Reading an antibody interface on the chaperone NapD, edit by edit

The surface that this antibody Fv covered on NapD, a chaperone from Ferrimonas, was mostly a face of β-strands, with exposed valines among polar and acidic side chains and a helix along one edge. The structures described here were computed, so every effect on binding is a prediction drawn from models and not a measurement.

The target, possibly one domain of the full protein: MEHEYHVVSLVVHANPDKHQLVVEQLQQLSGAELVTHTKEHKYVVVIEGSTRQQVLDGIEAVQAMNGIVSTTLAYHQVDQLDSENAA

The starting Fv: VH: EVQLVESGGGLVKPGGSLRLSCAASGFTFNGYAMHWVRQAPGKGLEWVSSILGLLDLTYYADSVKGRFTISRDNSGNSLFLQMNSLRVEDTAVYYCARQPLPIGLRPPRDYSFNWGQGTLVTVSS VL: QSVLTQTPSASGTPGQRVTISCSGSRSNIGDYKVYWFQQFPGAAPQLLIYRNNNRPSGVPARFSGSKSDTSASLAISGLRSEDEAHYYCAATDSSEGFWVFGGGTKVTVL

A model of the two together, with the target as the first chain:
């Protein structure tokens, strides 16, 4: 459990009038990176954490940001260090 | 252990076409963003194209839009760049690179951004 | 030519501190995290700094990155002869599609 690593990506739709506010909030969120965006005011955001709860808290923080219209969870996978079956 | 090996470079006349390949090994391919970056002789790095495996998102530098097409084959662990209507200014070493984004198994806190060795494309008469 | 502007060269003697600047705009360094790459002659680039100021495993602590507003900086403290290379800053740029790179800085160890 303590060796788990969680990575999720979000497609985030934002209010175009609040672009700067959304970017500023994302820059303050620990474990998060704004990776790129599309011309339709969608953002590709990655959230990483050492626990499932850290990542869930990050997703909730993004959803609660001022200027966020919606979020879509692209993928969530648990990385485990000592569970490799293919070895 | 991560390996990226480019191939398909060569000499071609202006207006011609080439297809570059990047064979990937040592990681779960579909969990990464993949990039093509080129470097003209004696010059700096120039981003060419990117592909995010999810949502079919592709990105192109303005200098190559309409002429180049990036694609990937996740089952074959391969990245491709189809280059059409080549110009002398496309002459460069072409690198593939990978960036962690947003899915897959990773070692804890070992962020990596890996590059292949590059393949030379020469466009001249 | 380069969207990100770097000082073209820097030099120092072993043990000195060398600083490389990278100047951009709101649409790149302002909104996105900065990456630094090191390239030795005849070799592919390698990641040196990610997300403004983080070192990947194996990068010595004498390399450090920082960002303020629309500018970024790479510092090499305790310069060593093996640090002689080209250094590139990079970031996503919302108006250029995805990555933009600086023009590169050649670091010479005297």
């Amino acid at each position: 459990m303590e060796h788990e690593y969680h990575v999720v990506s979000l497609v985030v739709h934002a209010n175009p009038d609040k672009h700067q506010l959304v970017v500023e909030q994302l820059q303050q969120l620990s474990g998060a990176e704004l990776v790129t965006h599309t011309k339709e005011h969608k953002y590709v955001v990655v959230i990483e954490g050492s626990t499932r709860q850290q990542v869930l808290d990050g997703i909730e923080a993004v959803q609660a940001m001022n200027g966020i219209v919606s979020t879509t969870l692209a993928y969530h996978q648990v990385d485990q260090l000592d569970s490799e079956n293919a070895a | 252990e991560v390996q990226l090996v480019e191939s398909g470079g060569g000499l071609v006349k202006p207006g011609g076409s080439l297809r570059l390949s990047c064979a990937a090994s040592g990681f779960t391919f579909n969990g990464y963003a993949m990039h093509w970056v080129r470097q003209a002789p004696g010059k700096g790095l120039e981003w060419v194209s990117s592909i995010l495996g999810l949502l079919d998102l592709t990105y192109y530098a303005d200098s190559v839009k309409g002429r180049f097409t990036i694609s990937r084959d996740n089952s074959g662990n391969s990245l491709f760049l189809q280059m059409n209507s080549l110009r002398v200014e496309d002459t460069a070493v072409y690198y593939c690179a990978r960036q962690p984004l947003p899915i897959g198994l990773r070692p804890p806190r070992d962020y990596s951004f890996n590059w292949g060795q590059g393949t030379l494309v020469t466009v001249s008469s | 030519q380069s969207v990100l502007t770097q000082t073209p060269s820097a030099s120092g003697t072993p043990g000195q501190r060398v600083t490389i600047s990278c100047s951009g705009s709101r649409s790149n360094i302002g909104d996105y995290k900065v990456y630094w790459f090191q390239q030795f002659p005849g070799a592919a680039p390698q990641l040196l700094i990610y997300r403004n100021n983080n070192r990947p495993s194996g990068v010595p602590a004498r390399f450090s990155g920082s960002k303020s507003d629309t500018s970024a900086s790479l510092a090499i403290s305790g310069l060593r002869s093996e640090d002689e290379a080209h250094y590139y800053c990079a970031a996503t740029d919302s108006s250029e599609g995805f990555w933009v790179f600086g023009g590169g800085t050649k670091v010479t160890v005297l």

Numbering runs sequentially along each chain and follows no antibody scheme. Binder residues are labelled heavy or light, and unlabelled residues belong to the target. At the start, the heavy chain lay over V11, V44, V46 and Y75, while the light chain covered the strand from E33 to T36 and reached the helix at H19, V23 and Q27. A script chose the edits, making each variant from the incumbent, the best design so far, and comparing the two.

1. The first variant combined heavy L54H in CDR-H2, heavy L105P in CDR-H3 and light S94G in CDR-L3. All three old residues were peripheral: heavy L54 brushed S9, A74 and Y75, heavy L105 grazed Q77 and Q80, and light S94 just reached H37. The variant ranked worse. It could not be placed reliably on the target, which left no contacts to explain the drop.

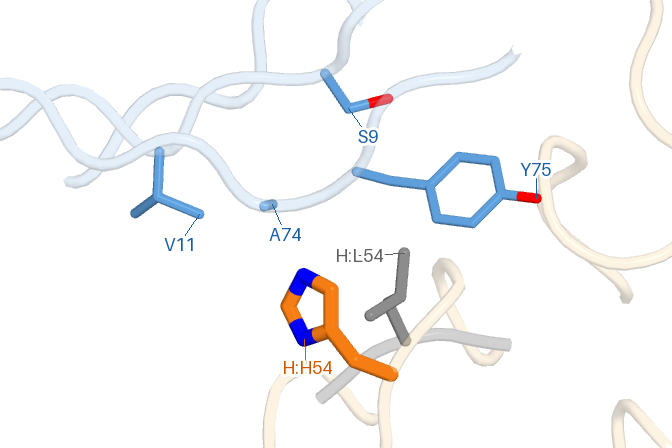
Heavy L54H beside target S9, V11, A74 and Y75, with the old side chain in gray, the new one in orange and the target's residues in blue. In every panel, a dashed line is a polar contact in that particular model; some don't hold up in repeat predictions, and the text doesn't count them.

2. Heavy L52I altered a leucine resting on V44, heavy P107F replaced a proline with no lasting contact, and light Y32L removed a CDR-L1 ring lying across L34, V35 and T36. Predicted binding was greatly reduced, and no dependable pose emerged. A leucine probably covers less of that strand than a tyrosine, although the heavy edits could also have been responsible.

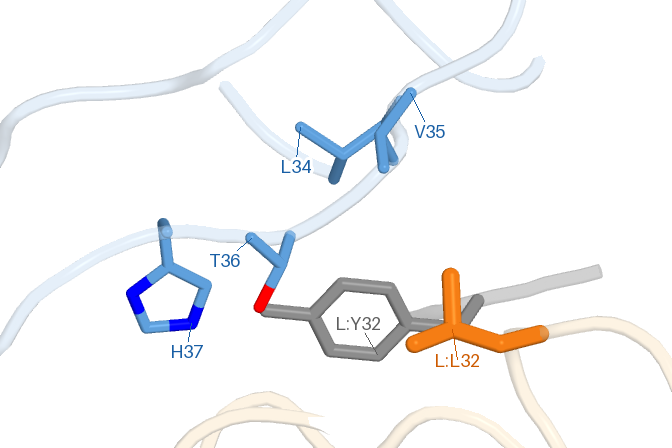
Light Y32L with target L34, V35, T36 and H37.

3. Heavy G31P changed a CDR-H1 glycine that stayed clear of the target, while heavy L54H replaced the leucine skimming S9, A74 and Y75. The modelled interaction got weaker. The Fv shifted and light Y32 gained a hydrogen bond to the backbone of H37, but neither new residue found a steady partner. The pair may have disturbed the fit while offering little in return.

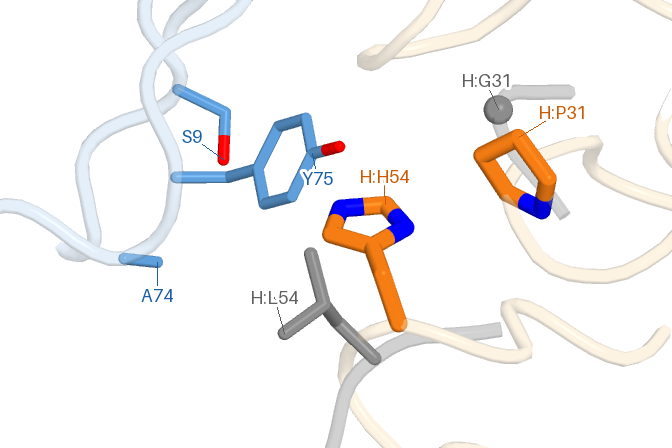
Heavy L54H and heavy G31P near target S9, A74 and Y75.

4. Heavy R106G and heavy S112A changed CDR-H3 residues that had, respectively, a faint contact with D79 and no regular contact. Light D31R replaced an aspartate that hydrogen-bonded to H19, lay against V23 and bonded to Q27 through the backbone. This variant was expected to be a much weaker binder, and its placement was uncertain. Putting a long, positive side chain where a short acid had met the helix was a plausible cause, but it was never tested alone.

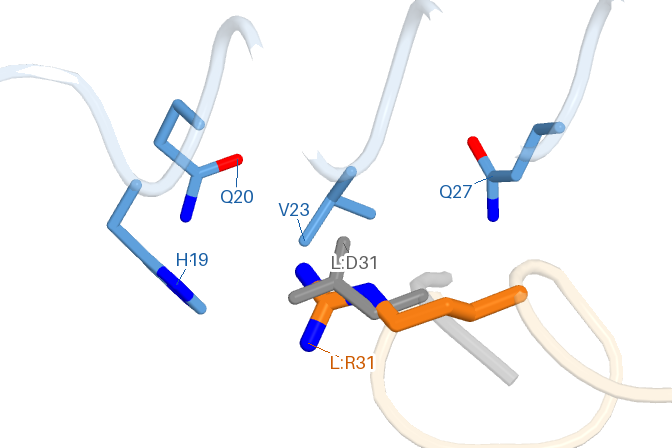
Light D31R facing target H19, Q20, V23 and Q27.

5. Heavy Y59G stripped away a ring that sat on T36, and heavy L101K replaced the CDR-H3 leucine nestled against V35 and V46. The result ranked far worse, without a trustworthy pose. Either edit could have been costly, since glycine leaves nothing to pack with, and a charged lysine is hard to bury against valines.

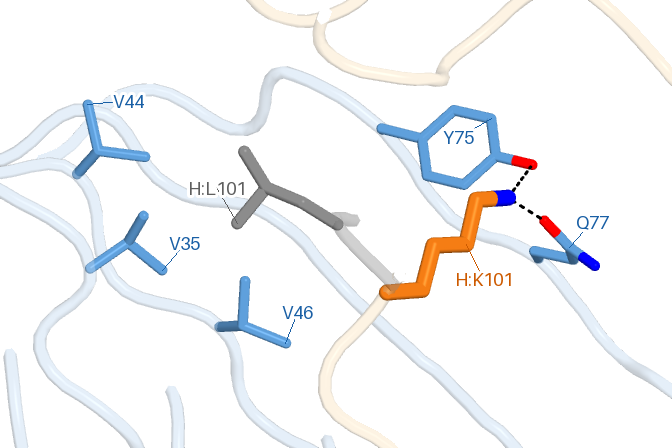
Heavy L101K among target V35, V44, V46, Y75 and Q77.

6. Heavy G31P and heavy L54H returned, now with heavy P102V. The glycine had been out of contact, the leucine nearly so, and heavy P102 had only skimmed V7, V8, S9, V46 and Y75. Predicted binding was improved, and all three edits entered the incumbent. In a shifted pose, heavy V102 packed against V7, heavy P31 met V7 and Y75, and heavy H54 hydrogen-bonded to S9 while leaning on Y75. Heavy I103 reached A32 and E33, although polar links from heavy G104 to Q77, light Y35 to E33 and light R51 to E48 disappeared. Only heavy P102V separated this variant from variant 3, so it made the difference in this setting. Replacing the rigid proline perhaps let CDR-H3 settle on V7 and brought the other two residues within reach.

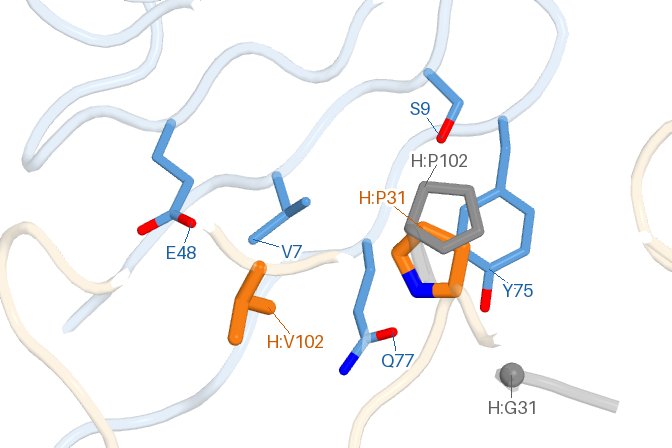
Heavy P102V and heavy G31P with target V7, S9, E48, Y75 and Q77, the old binder laid onto the new pose.

7. Light R26S removed an arginine that hydrogen-bonded to Q20 and formed a salt bridge with E24. Light T92Y enlarged a threonine that bonded to the backbone of V35 and rested on T36. The modelled interaction got much weaker, and the model found no convincing arrangement. Serine was probably too short to reach the helix, and tyrosine may have been too large to sit so near the strand, but the two effects could not be separated.

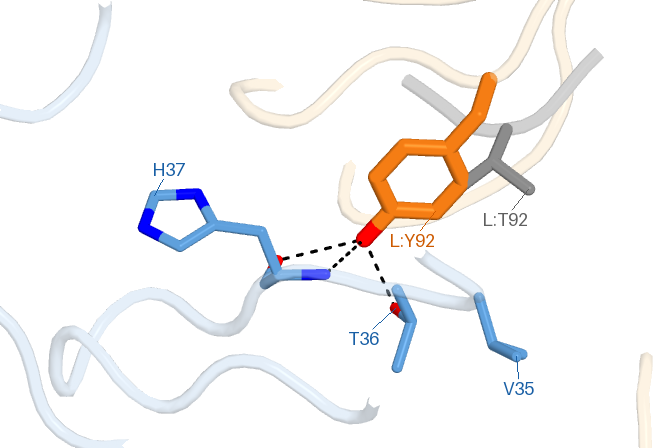
Light T92Y next to target V35, T36 and H37.

8. Heavy F29L changed a CDR-H1 residue with no sustained target contact. It came with heavy L105P, at a leucine that now touched the target's G31 and made a backbone hydrogen bond to E48. The variant ranked better and became the incumbent. Heavy L29 stayed off the target, whereas heavy P105 packed against Y5 and L81. Heavy I103 gave up its packing on A32, E33 and E48, while heavy V102 gained E48, heavy L55 gained S9 and light Y32 added a hydrogen bond to H37. Proline restricts the backbone and offers a compact nonpolar ring, so it may have held CDR-H3 in a better position, though this pair alone could not establish that.

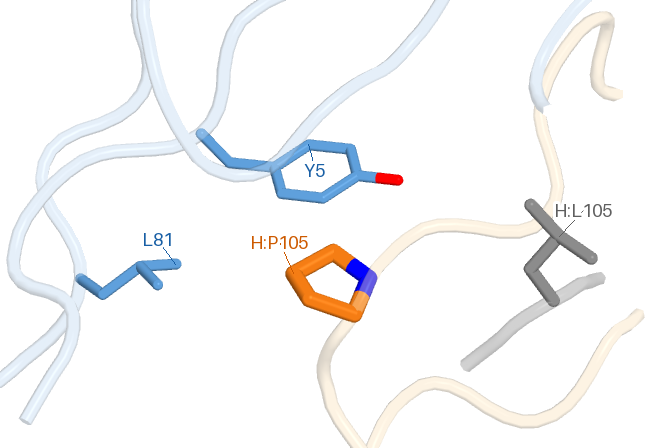
Heavy L105P with target Y5 and L81, the old binder laid onto the new pose.

9. Heavy I103H replaced an isoleucine with a backbone hydrogen bond to E48. Light G30T and light G97N added side chains to glycines that just reached Q27 and T36, respectively. Predicted binding was sharply reduced. Heavy H103 kept the E48 bond and light T30 gained a backbone bond to Q27, while light N97 found no stable partner. Elsewhere, heavy L55 left S9, heavy L101 left V35 and light Y32 lost its bond to the H37 backbone. These scattered losses suggested a poorer overall fit that the new hydrogen bond could not offset.

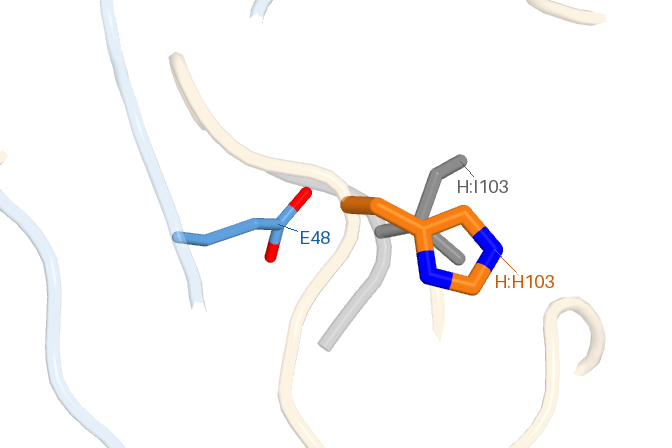
Heavy I103H beside target E48.

10. Heavy P105L alone restored the leucine in place of the proline lying on Y5 and L81. The variant was expected to be a weaker binder. Heavy L105 turned to E48, with packing and a backbone hydrogen bond, and heavy I103 moved against the target's G31, A32 and E33. Heavy V102 lost E48, heavy L55 lost S9, and light K33 lost its salt bridge to E33. This isolated the proline's benefit in this incumbent, which probably came from loop shape as well as direct packing.

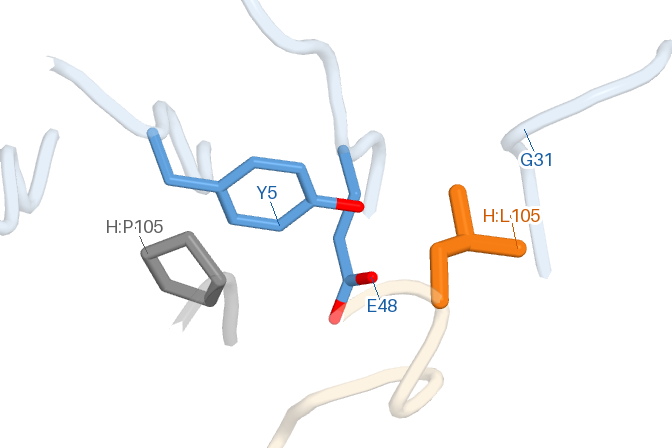
Heavy P105L with target Y5, G31 and E48, the old binder laid onto the new pose.

11. Heavy L101F exchanged the leucine on V35 for an aromatic ring. The variant ranked far worse. Heavy F101 sat on V46 instead and the whole pose moved. New contacts formed with V11, Q27 and the H37 backbone, but heavy L55 came off S9, heavy V102 came off E48 and light Y32 lost its own bond to the H37 backbone. Together with the lysine of variant 5, this suggested that the site needed a nonpolar side chain of about leucine's size and shape.

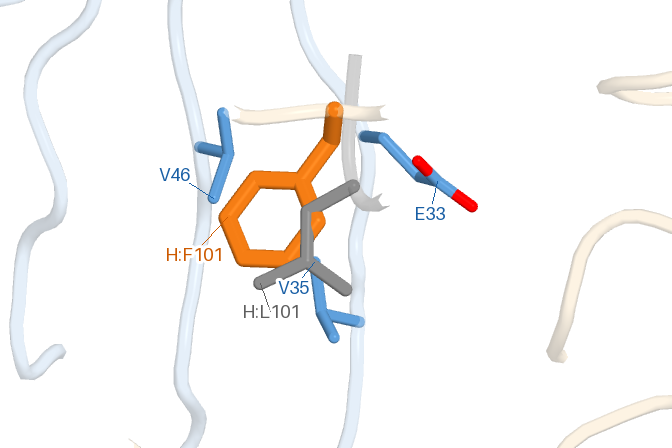
Heavy L101F with target E33, V35 and V46.

12. Heavy R106G and light E96R changed charged residues that had no persistent target contact, and light F98K replaced a CDR-L3 ring resting on T36. The modelled interaction got far weaker, with no credible pose. Trading aromatic packing for a charge was a likely cost, and extra positive charge may have sat badly near K39. Heavy R106G, also present in variant 4, could not be cleared of blame.

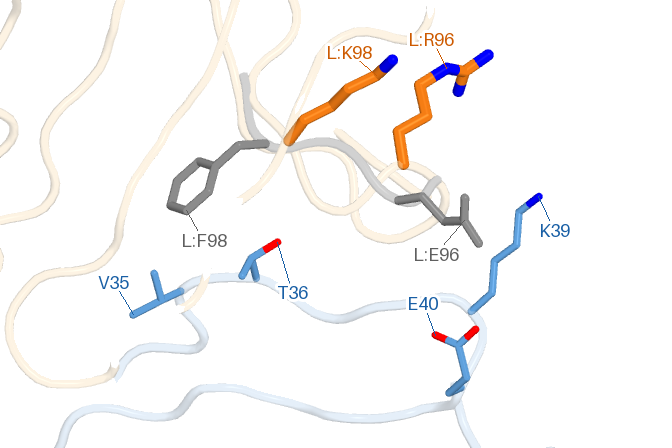
Light E96R and light F98K near target V35, T36, K39 and E40, the variant laid onto the earlier design's pose.

13. Heavy P31G and heavy P105L reverted two prolines, the first lying on Y75 and the second on Y5 and L81. This variant was expected to be a far weaker binder. Heavy G31 only brushed Y75 and Q77, heavy L105 made its backbone bond to E48, and heavy I103 again moved toward A32. Heavy V102 lost both V7 and E48, and light K33 stopped packing on E33. The drop was larger than for heavy P105L alone, suggesting that heavy P31 also helped, perhaps by bracing CDR-H1 against Y75.

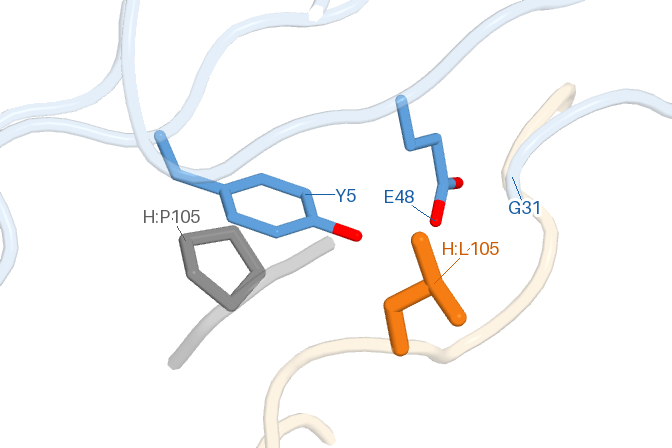
Heavy P105L near target Y5, G31 and E48, the old binder laid onto the new pose.

14. Heavy L55I moved the branch point of a CDR-H2 side chain that covered S9, V44 and A74. Predicted binding was essentially unchanged, and the incumbent stayed. The isoleucine kept V44 and A74 but not S9. Covering the nonpolar patch apparently mattered more here than the exact shape of the side chain.

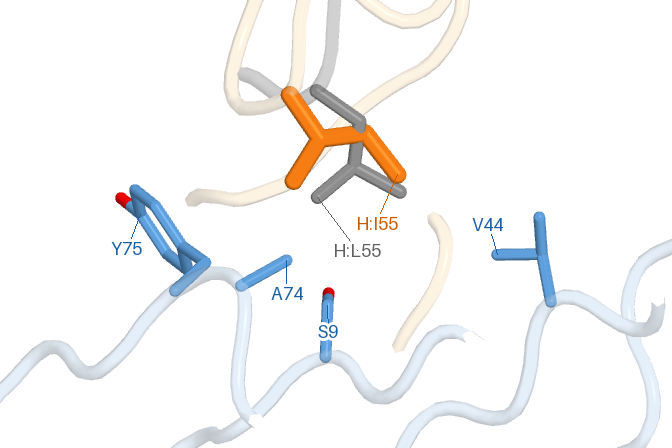
Heavy L55I over target S9, V44, A74 and Y75.

15. Heavy L52P replaced the leucine on V44, heavy V102T put a hydroxyl into the side chain on V7 and E48, and light F98Y added one to the ring on T36. The variant ranked much worse. In a shifted pose, heavy P52 left the target and heavy T102 only grazed E48, while light Y98 packed on both V35 and T36. Heavy Y59 and heavy I103 found new partners, but heavy L55 lost S9, heavy L101 lost V35 and heavy P105 lost L81. Weakened nonpolar packing by the heavy chain seemed the likeliest cause, though no edit was isolated.

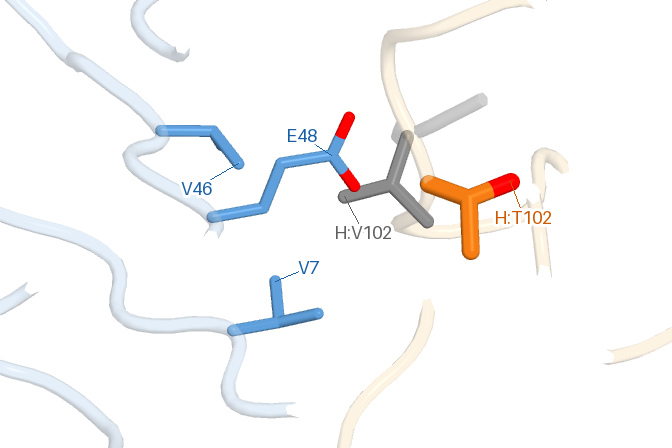
Heavy V102T with target V7, V46 and E48.

16. Light S94G removed a serine side chain that by now both hydrogen-bonded to H37 and packed against it. The modelled interaction got stronger, and this variant became the incumbent. Light G94 made only glancing contact with H37, T38 and K39, so the contacts did not explain the gain. Glycine may have allowed CDR-L3 a more comfortable backbone conformation.

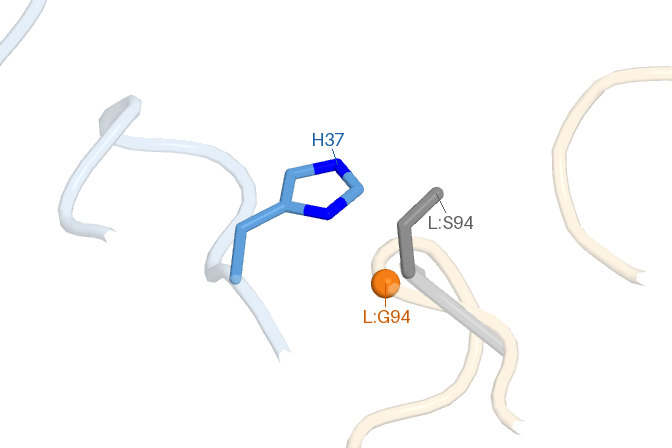
Light S94G beside target H37.

17. Heavy H54L restored the starting leucine in place of the histidine that bonded to S9 and leaned on Y75. Predicted binding was greatly reduced. Heavy L54 still packed on Y75 but could not make the hydrogen bond. Heavy L55 also lost S9 and light R51 stopped packing on E33, although light D31 gained a bond to Q20. Histidine probably suited this spot by offering both a flat ring and a polar nitrogen, an advantage that depended on a pose bringing it to S9, which variant 3 had lacked.

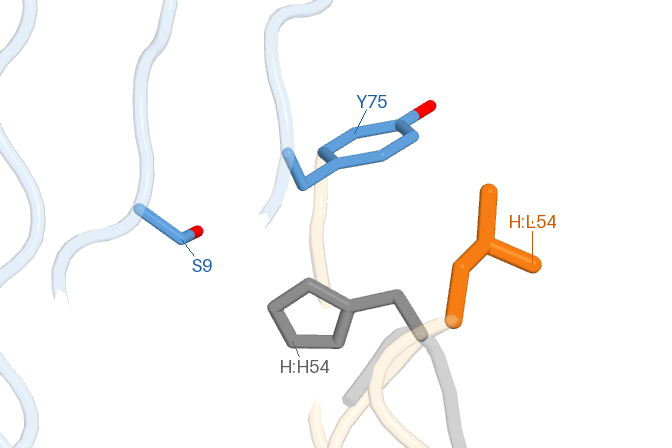
Heavy H54L with target S9 and Y75.

The best design overall was variant 16, carrying heavy F29L, G31P, L54H, P102V and L105P together with light S94G. It ranked far better than the start, and its interface was predicted with confidence. It contained every edit of variant 1, a reminder that an edit's predicted value depended on the residues around it.

Its sequence: VH: EVQLVESGGGLVKPGGSLRLSCAASGFTLNPYAMHWVRQAPGKGLEWVSSILGHLDLTYYADSVKGRFTISRDNSGNSLFLQMNSLRVEDTAVYYCARQPLVIGPRPPRDYSFNWGQGTLVTVSS VL: QSVLTQTPSASGTPGQRVTISCSGSRSNIGDYKVYWFQQFPGAAPQLLIYRNNNRPSGVPARFSGSKSDTSASLAISGLRSEDEAHYYCAATDGSEGFWVFGGGTKVTVL

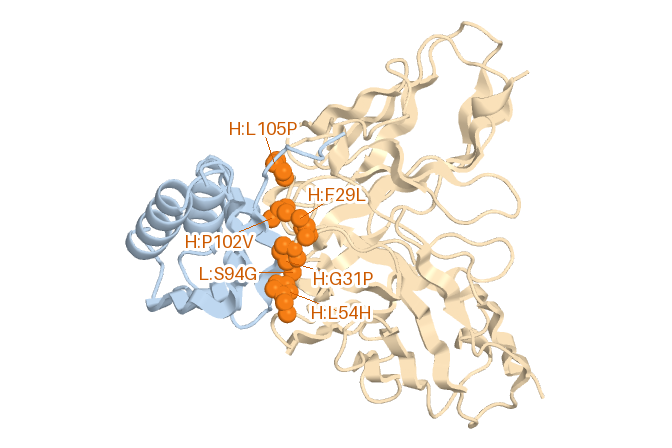
The whole final complex, with the target in pale blue, the binder in pale orange and side chains that differ from the start as orange spheres.

For this target, the predictions favor closely fitted nonpolar side chains across the strand face: leucine at heavy 101 on V35 and V46, valine at heavy 102 on V7, and leucine or isoleucine at heavy 55 on V44 and A74. They also favor histidine at heavy 54 for S9 and Y75, proline at heavy 105 against Y5 and L81 and, less directly, proline at heavy 31 on V7 and Y75. Heavy I103 and G104 engage E48 through backbone hydrogen bonds. Glycine is preferred over serine at light 94, while heavy L29 has no demonstrated role.

The rest of the modelled interface is best conserved, although it was edited only in combinations or not at all. Heavy L52 covers V44, the rings of heavy Y59, light Y32 and light F98 gather with light T92 around T36, light K33 and R51 pair with acidic E33, and light D31 and R26 meet the helix. The predictions argue against a bulky ring at heavy 101 and against leucine at heavy 54 or 105 in this pose. More tentatively, they discourage charged or polar replacements at nonpolar contacts, reversing the charge at light 31, and shrinking the rings around T36.